Researcher: The target is UPF0102 protein A2W24_02590, from the Patescibacteria group.

Target sequence: MKQFNRQTGKKAEALAVAVLREKGYKILEQNWGNKFGEIDIIAQDGKTLVFVEVKAKTGTNLGTPEEMVGQGKLGKVQQMAMRYLEGKDVPCRIDVVAVVLEASGELERLTHYENVY

Starting minibinder: QRRRSIDERIRVLERRARRYARTDPRIARLLRKALRDLRETRARLRRAGLADEVYVTPGSLKEEPDTILFIIEIRDRRTGRTVETLAVVETRR

In silico complex, binder last:
Amino acid sequence: MKQFNRQTGKKAEALAVAVLREKGYKILEQNWGNKFGEIDIIAQDGKTLVFVEVKAKTGTNLGTPEEMVGQGKLGKVQQMAMRYLEGKDVPCRIDVVAVVLEASGELERLTHYENVY
Amino acid sequence: QRRRSIDERIRVLERRARRYARTDPRIARLLRKALRDLRETRARLRRAGLADEVYVTPGSLKEEPDTILFIIEIRDRRTGRTVETLAVVETRR
């Protein structure tokens, strides 16, 4: 069922992009990376560069960002963010977008947590 | 107003959902989804003692080709910074 999981991830990311754009963010990159890792979304919120991890889950309980995304993964996102920055000193942050799916696989809701690392 | 408490925002959204129930049931359903999520957030913030430390935006409604989105931001009352965004979706089918 790799096709189902890939389609779910694409739907979750598309919803995340739609919400970020509605909030006035400019989307700079999707799935940016190299052999060391990948960042799901890189966006601009005014002067601030935002590195976004998208997590999709099923069920009705979202939990906290820490419960949804481990510190190890956020650390890897930070490492990739440093590579993207290439030593530039600009305001930046790491966000998590949690996407909840119904049992049917339909997208239900999204919670965006800012500045989680 | 734009800076309503979470309790006030819930009451406003309840009235909006009732107004739309006859004229556009898709929007009424969307607002009821938002109310469910906002009530869950209120419960969480109350348990943490933080419910009075935030305000909640009126929300924005966005129609996309295949979906309708409603987006609410919970913001820190002192700084105005968004600490959490809730978004709900309805299809245009």
């Amino acid at each position: 069922m790799k096709q189902f999981n890939r389609q779910t991830g694409k739907k979750a990311e598309a919803l995340a992009v739609a919400v970020l754009r509605e909030k006035g963010y400019k989307i700079l990159e999707q799935n940016w990376g190299n052999k060391f890792g990948e960042i799901d979304i890189i966006a601009q919120d005014g002067k601030t560069l935002v590195f976004v991890e998208v997590k999709a889950k099923t069920g009705t309980n979202l939990g906290t960002p820490e419960e949804m995304v481990g510190q190890g993964k956020l650390g890897k996102v930070q490492q990739m963010a440093m590579r993207y920055l290439e030593g530039k000193d600009v305001p930046c942050r790491i966000d998590v977008v949690a996407v909840v799916l119904e049992a049917s696989g339909e997208l239900e809701r999204l919670t965006h947590y800012e500045n989680v690392y | 107003q734009r800076r309503r408490s979470i309790d006030e925002r819930i009451r406003v959204l309840e009235r909006r959902a009732r107004r739309y129930a006859r004229t556009d049931p898709r929007i009424a359903r969307l607002l009821r989804k938002a109310l469910r999520d906002l009530r869950e957030t209120r419960a969480r913030l109350r348990r943490a003692g933080l419910a009075d430390e935030v305000y909640v935006t009126p929300g924005s409604l966005k129609e996309e080709p295949d979906t309708i989105l409603f987006i609410i931001e919970i913001r820190d009352r002192r700084t105005g910074r968004t600490v959490e965004t809730l978004a709900v979706v309805e299809t245009r089918r």

Modeller: Every structure and outcome here is a computed prediction, and none is a measurement.

Researcher: The first mutant is A87V. In binder strand 4, Ala87 touches target Val19 and Leu110 and shares a backbone hydrogen bond with Leu110. What does valine do?

Modeller: It is superior by the score and becomes the current lead. Val87 keeps both interactions with Leu110, though not the Val19 contact. Binder Val83 gains a backbone bond to target Glu114 and binder Arg44 meets target Thr64, while a few contacts go, including binder Lys33's salt bridge to target Glu108. Valine favors extended backbones, so it may steady the strand that pairs with the target.

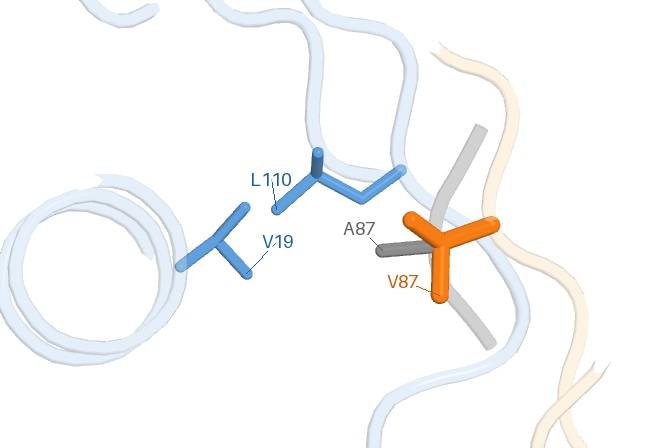
A87V beside target Val19 and Leu110, with the old side chain gray, the new one orange and target residues blue. Throughout, dashed lines are the polar contacts of just the one model drawn; the text follows the consensus of the predictions, so the two can differ.

Researcher: What about T85F+V89R on the same strand? Thr85 hydrogen-bonds to target Lys23 and the His112 backbone. Val89 rests against target Leu107 and Glu108, pairing with the latter's backbone.

Modeller: This mutant is far inferior by the score, and no reliable complex emerges. Phenylalanine lacks threonine's hydrogen-bonding hydroxyl, which may matter, but the two mutations cannot be separated.

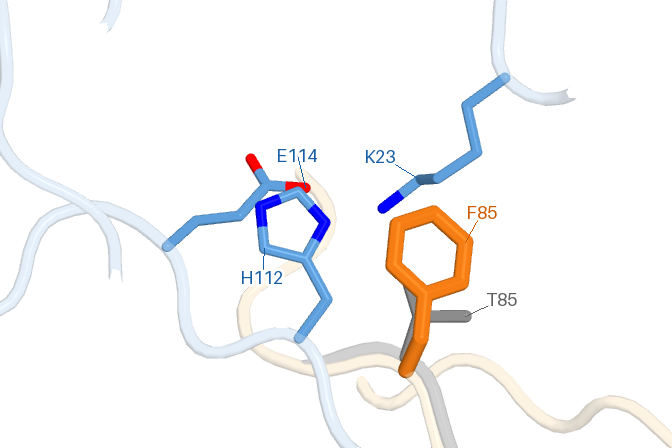
T85F overlaid on the earlier pose, with target Lys23, His112 and Glu114.

Researcher: And V83L+V87A+V89S? These valines make backbone bonds to target Glu114, Leu110 and Glu108, respectively.

Modeller: The combination is predicted to be very damaging. The binder shifts, and Leu83 only grazes the target. Ala87 holds on to Leu110, while Ser89 bonds to the backbone of target Leu107 instead of Glu108. Removing these beta-branched residues plausibly loosens the pairing at both ends.

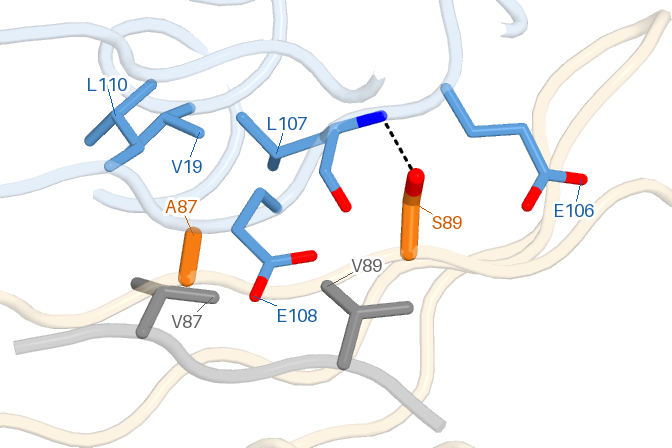
V87A+V89S with target Val19, Glu106, Leu107, Glu108 and Leu110.

Researcher: Leu86, also in binder strand 4, lies against target Thr111. How does L86Y fare?

Modeller: It is inferior by the score. Tyr86 still touches Thr111, but binder Arg44 leaves target Thr64. The larger ring finds no new partner and may disturb how the binder sits.

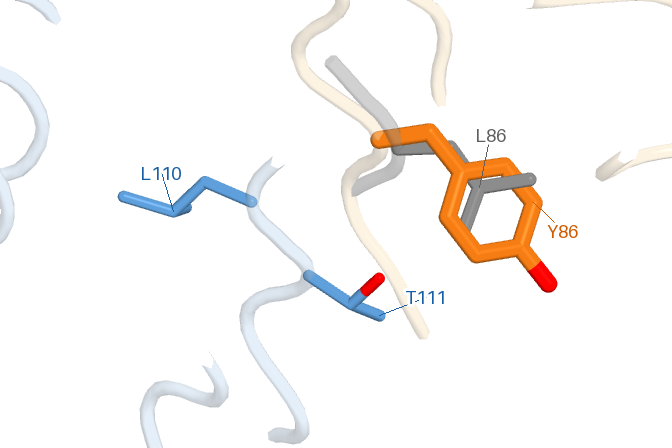
L86Y beside target Leu110 and Thr111.

Researcher: In R81W+V87W, binder loop residue Arg81 has no steady partner, while Val87 touches target Leu110 and pairs with its backbone. What happens?

Modeller: The pair is predicted to be severely damaging, leaving the binder's placement uncertain. Tryptophan may be too bulky in the middle of the paired strand, although the loop mutation could contribute.

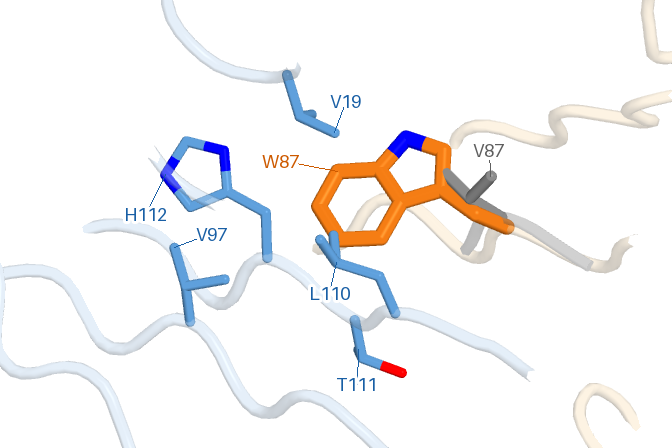
V87W overlaid on the earlier pose, with target Val19, Val97, Leu110, Thr111 and His112.

Researcher: How about R44T+T85Y+V88K? Arg44, in binder helix 2, touches target Thr64. Binder Thr85 bonds to target Lys23 and His112, and binder Val88 just brushes target Glu108 and Arg109.

Modeller: By the score it is far inferior, with no dependable binding arrangement. Losing the threonine or bringing lysine near Arg109 could each hurt, but no mutation is isolated.

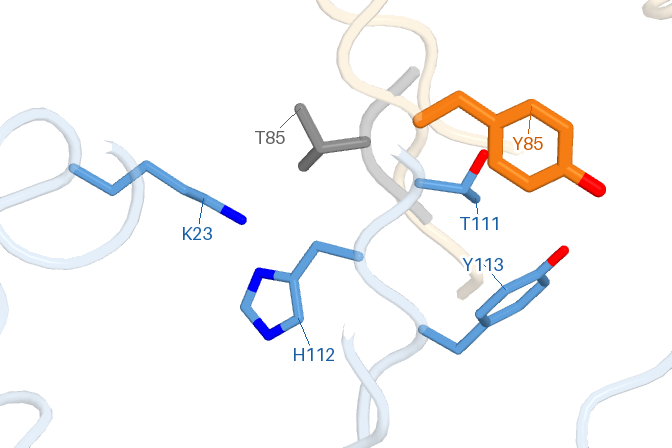
T85Y overlaid on the earlier pose, with target Lys23, Thr111, His112 and Tyr113.

Researcher: What does V88Y do alone, given that valine's light contact with target Glu108 and Arg109?

Modeller: It is predicted to be highly damaging, and the binder cannot be placed with confidence. Light contact need not mean spare room: the ring may not fit, or valine may be supporting the strand's shape.

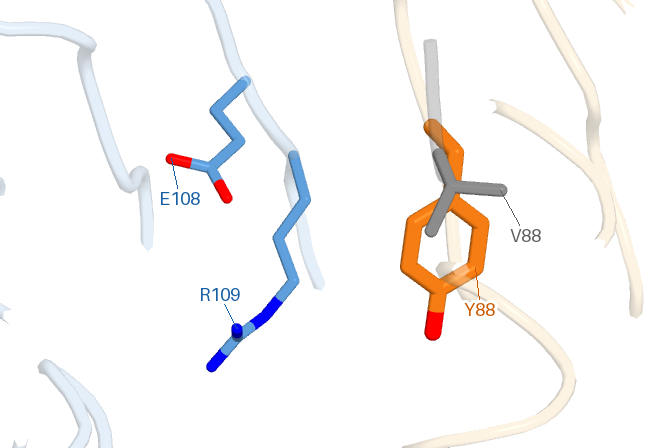
V88Y beside target Glu108 and Arg109.

Researcher: Take S60R+L86V. Ser60, in binder strand 2, has no steady contact in the current lead, and binder Leu86 touches target Thr111.

Modeller: Together they are predicted to be advantageous, and both carry forward. Arg60 finds no steady partner, and Val86 only skims target Leu110 and Thr111. However, binder Asp37 now hydrogen-bonds to Thr111, binder Glu84 touches it, and binder Val88 settles against target Arg109. A smaller, strand-favoring residue may let its neighbors approach, though the credit belongs to the pair.

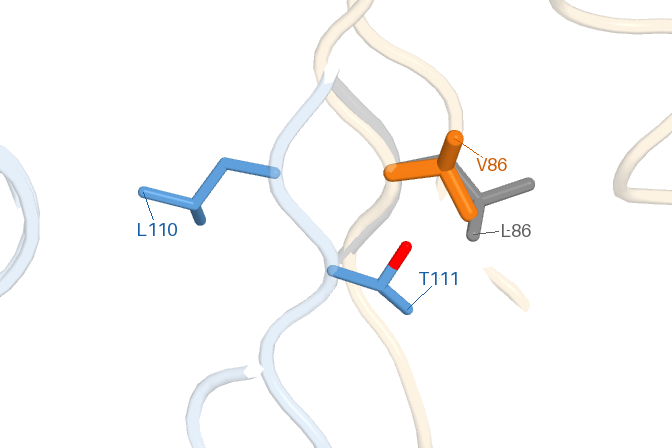
L86V beside target Leu110 and Thr111.

Researcher: What of R47A+V83K+E84Q? Arg47 in binder helix 2 has no steady partner. On strand 4, Val83 pairs with the backbone of target Glu114, and Glu84 touches target Thr111 and Tyr113.

Modeller: This mutant is superior by the score and takes over as the current lead. Lys83 and Gln84 keep the same contacts and Ala47 adds none, so contacts do not explain the gain. A lysine near Glu114 might improve the charge balance, but no salt bridge appears there.

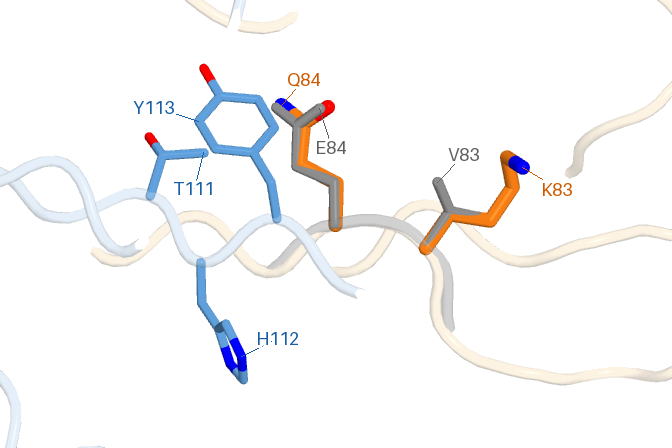
V83K+E84Q with target Thr111, His112 and Tyr113.

Researcher: L50A shortens a binder loop residue with no consistent target contact. What is the result?

Modeller: It is far inferior by the score. Ala50 also has no steady partner. Binder Thr85 and Val87 gain packing, binder Arg44 loses target Thr64, and binder Arg81 moves away from the like charge of target Arg93. These shifts do not explain such a drop; perhaps Leu50 supports the binder's own fold.

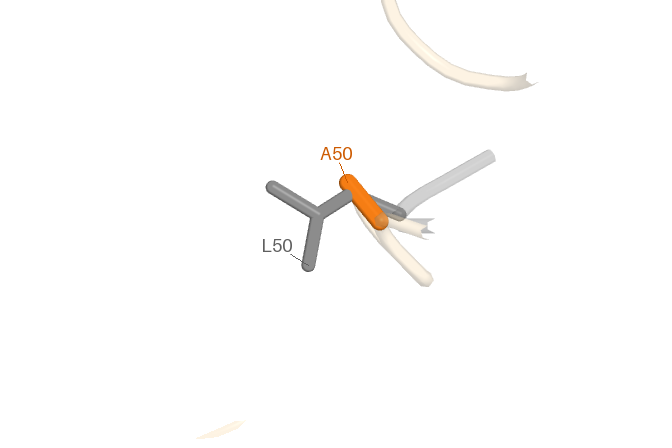
L50A with the old binder overlaid on the new pose and no target residue near enough to draw.

Researcher: And R44E, reversing the charge of the helix 2 residue that rests on target Thr64?

Modeller: That is predicted to be damaging. Glu44 scarcely reaches Thr64, although binder Val87 gains packing with target Leu110. Arginine's longer side chain probably spans the gap better.

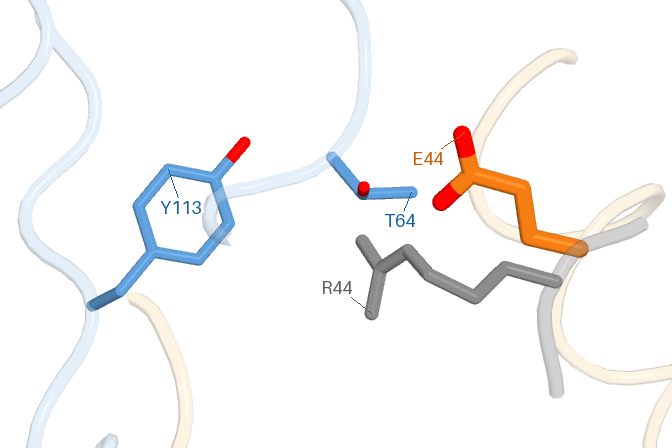
R44E with target Thr64 and Tyr113.

Researcher: In V89S+T91S, Val89 contacts target Leu107 and Glu108, while Thr91, further along binder strand 4, has no steady partner. How do serines compare?

Modeller: They are far inferior by the score, and the predicted complex is unreliable. Both mutations remove beta branching, which may weaken this end of the strand, and serine offers Leu107 less nonpolar surface than valine.

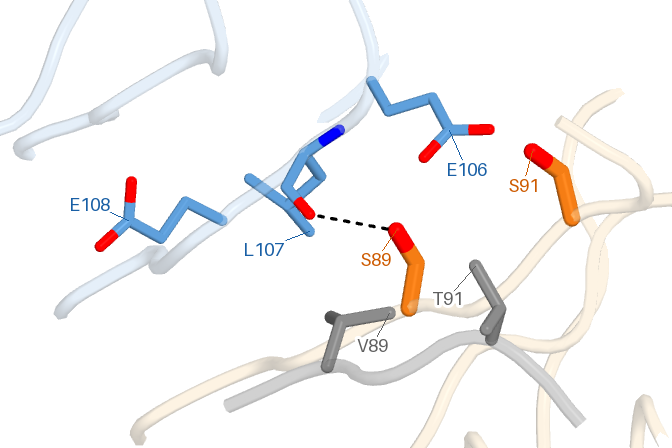
V89S+T91S beside target Glu106, Leu107 and Glu108.

Researcher: Between those positions, binder Glu90 makes no lasting target contact. What does E90Q do?

Modeller: It is predicted to be strongly damaging, with no trustworthy placement of the binder. The contacts offer no explanation. Glutamine is about the same size, so the negative charge may be what matters.

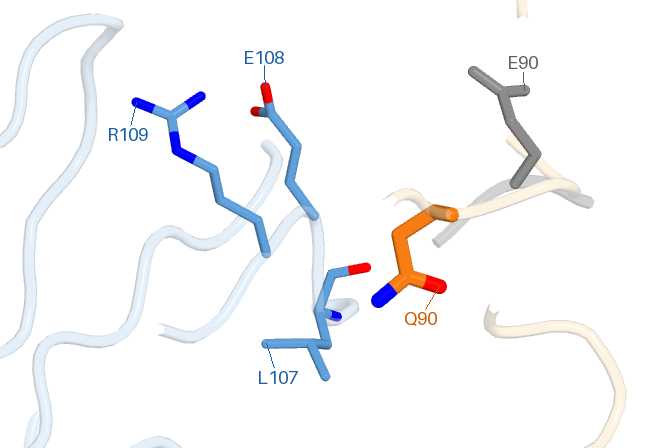
E90Q overlaid on the earlier pose, with target Leu107, Glu108 and Arg109.

Researcher: Consider E40D+R44A+K83M. In binder helix 2, Glu40 grazes target Asn61 and Leu62, and Arg44 touches target Thr64. Binder Lys83 pairs with the backbone of target Glu114.

Modeller: Against the current lead, it is inferior by the score. Asp40 and Ala44 make no steady contact, Met83 keeps the backbone bond, and binder Thr85 gains packing with target Lys23. The shorter helix side chains may lack reach, though losing lysine's charge could also count.

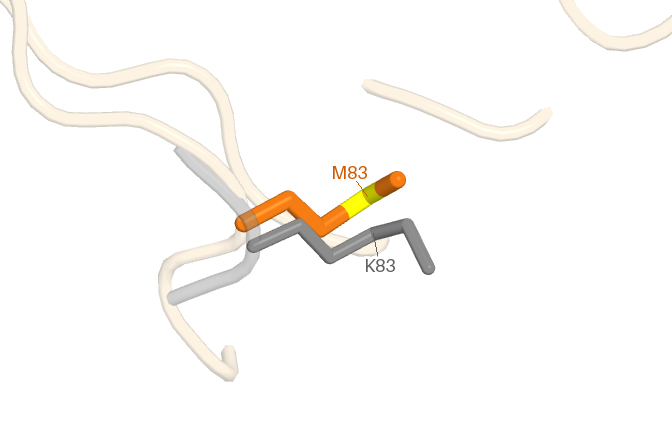
K83M, with no target residue near enough to draw.

Researcher: What about R81W+K83R+V89I? Binder Arg81 sits near the like charge of target Arg93, Lys83 bonds to the backbone of target Glu114, and Val89 contacts target Leu107 and Glu108.

Modeller: The set is predicted to be very damaging, and no convincing complex forms. Any relief of repulsion seems outweighed, perhaps by added bulk, but the responsible position is unclear.

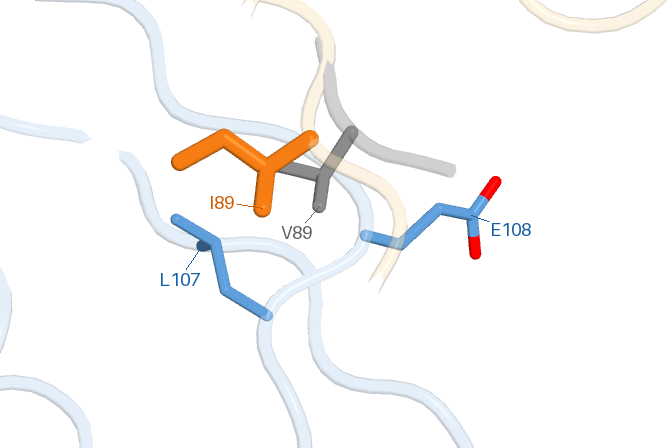
V89I overlaid on the earlier pose, with target Leu107 and Glu108.

Researcher: And D37E+R44P+K62L? In binder helix 2, Asp37 hydrogen-bonds to target Thr111 and Arg44 meets target Thr64. Lys62, in binder strand 2, forms a salt bridge with target Glu22.

Modeller: This one is far inferior by the score, with the binding geometry unresolved. Proline tends to disrupt helices, leucine cannot form a salt bridge, and glutamate may misplace the hydrogen bond. Any of these could contribute.

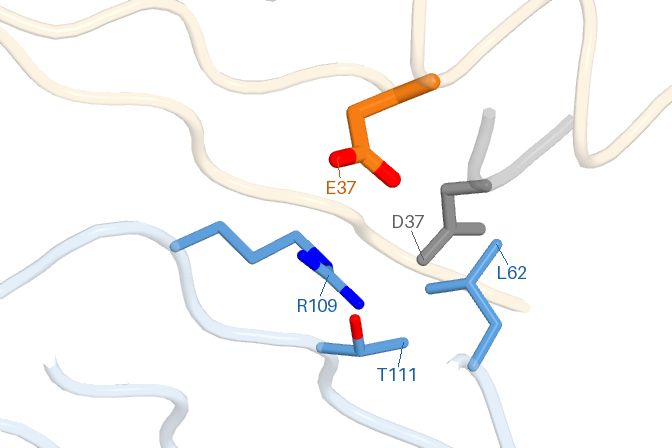
D37E with target Leu62, Arg109 and Thr111.

Researcher: How does K62H+K83Y+V89R fare? Lys62 bridges to target Glu22, Lys83 pairs with target Glu114, and Val89 lies against target Leu107 and Glu108.

Modeller: It is predicted to be damaging. His62 loses the salt bridge, while Tyr83 and Arg89 keep their backbone bonds. Arg89 still touches Leu107 and adds a salt bridge to target Glu106, so a long side chain can fit there. That gain may not repay the loss of the Glu22 bridge, Lys83's charge or valine's strand preference.

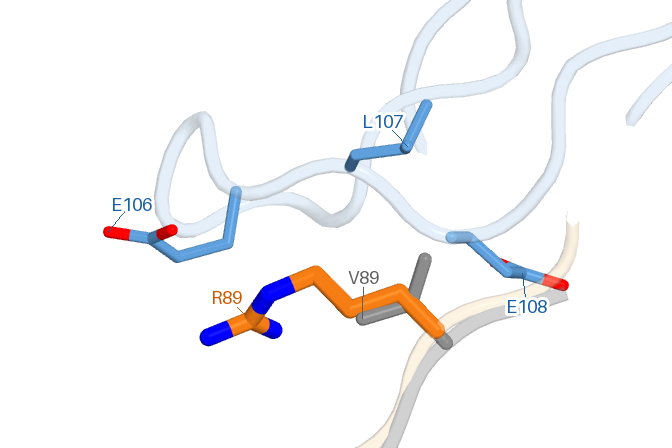
V89R beside target Glu106, Leu107 and Glu108.

Researcher: In D37M+Q84N+V88K, binder Asp37 bonds to target Thr111, Gln84 touches target Thr111 and Tyr113, and Val88 rests on target Arg109. What is predicted?

Modeller: By the score the mutant is far inferior, and its position on the target is uncertain. Methionine lacks aspartate's carboxylate, asparagine has less reach than glutamine, and lysine may repel Arg109. Their separate effects are unknown.

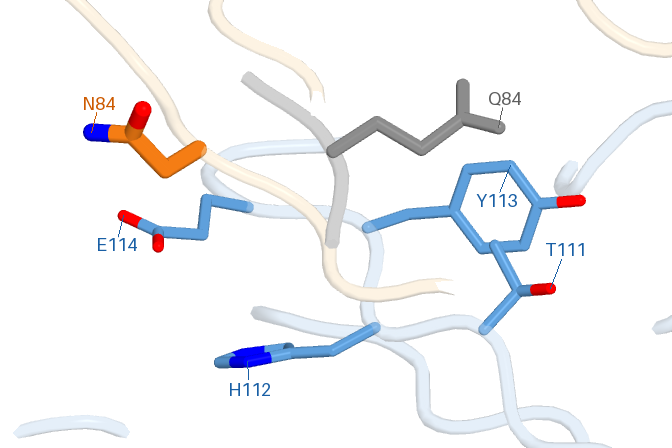
Q84N overlaid on the earlier pose, with target Thr111, His112, Tyr113 and Glu114.

Researcher: Which design is best overall?

Modeller: The one carrying R47A+S60R+V83K+E84Q+L86V+A87V. It is far superior to the start by the score, and its interface is confidently predicted.

Final sequence: QRRRSIDERIRVLERRARRYARTDPRIARLLRKALRDLRETRARLRAAGLADEVYVTPGRLKEEPDTILFIIEIRDRRTGRTKQTVVVVETRR

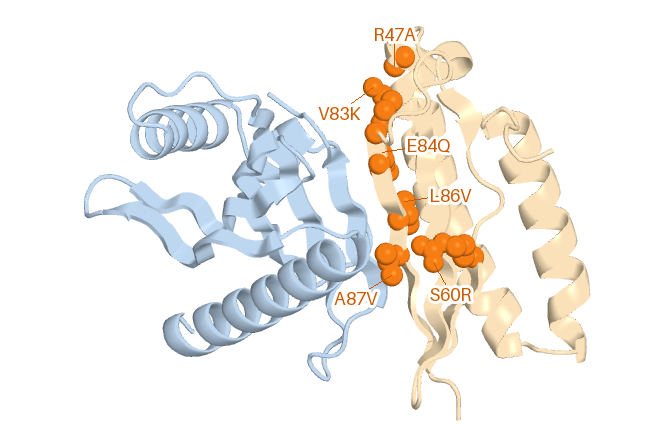
The whole final complex, with the target pale blue, the binder pale orange and side chains that differ from the start as orange spheres.

Researcher: What does this target want from a binder?

Modeller: The predictions favor strand pairing, with the backbones of binder residues 83, 85, 87 and 89 bonding to target Glu114, His112, Leu110 and Glu108, respectively. They prefer compact, beta-branched side chains along most of that binder strand: threonine at 85 to hydrogen-bond with target Lys23, and valines from 86 to 89. Binder Lys83 and Gln84, the latter against target Thr111 and Tyr113, are favored only as part of a combined change.

Around the strand, they favor aspartate at binder position 37 for target Thr111, a long arginine at 44 for target Thr64, and a positive charge at 62 for target Glu22, though only 44 is examined alone. They argue against tyrosine at binder positions 86 and 88 and, less certainly because other mutations accompany them, aromatics at 85 and 87, lysine at 88 and serine at 89. They also favor keeping binder Leu50 and Glu90, which appear to matter without steadily touching the target.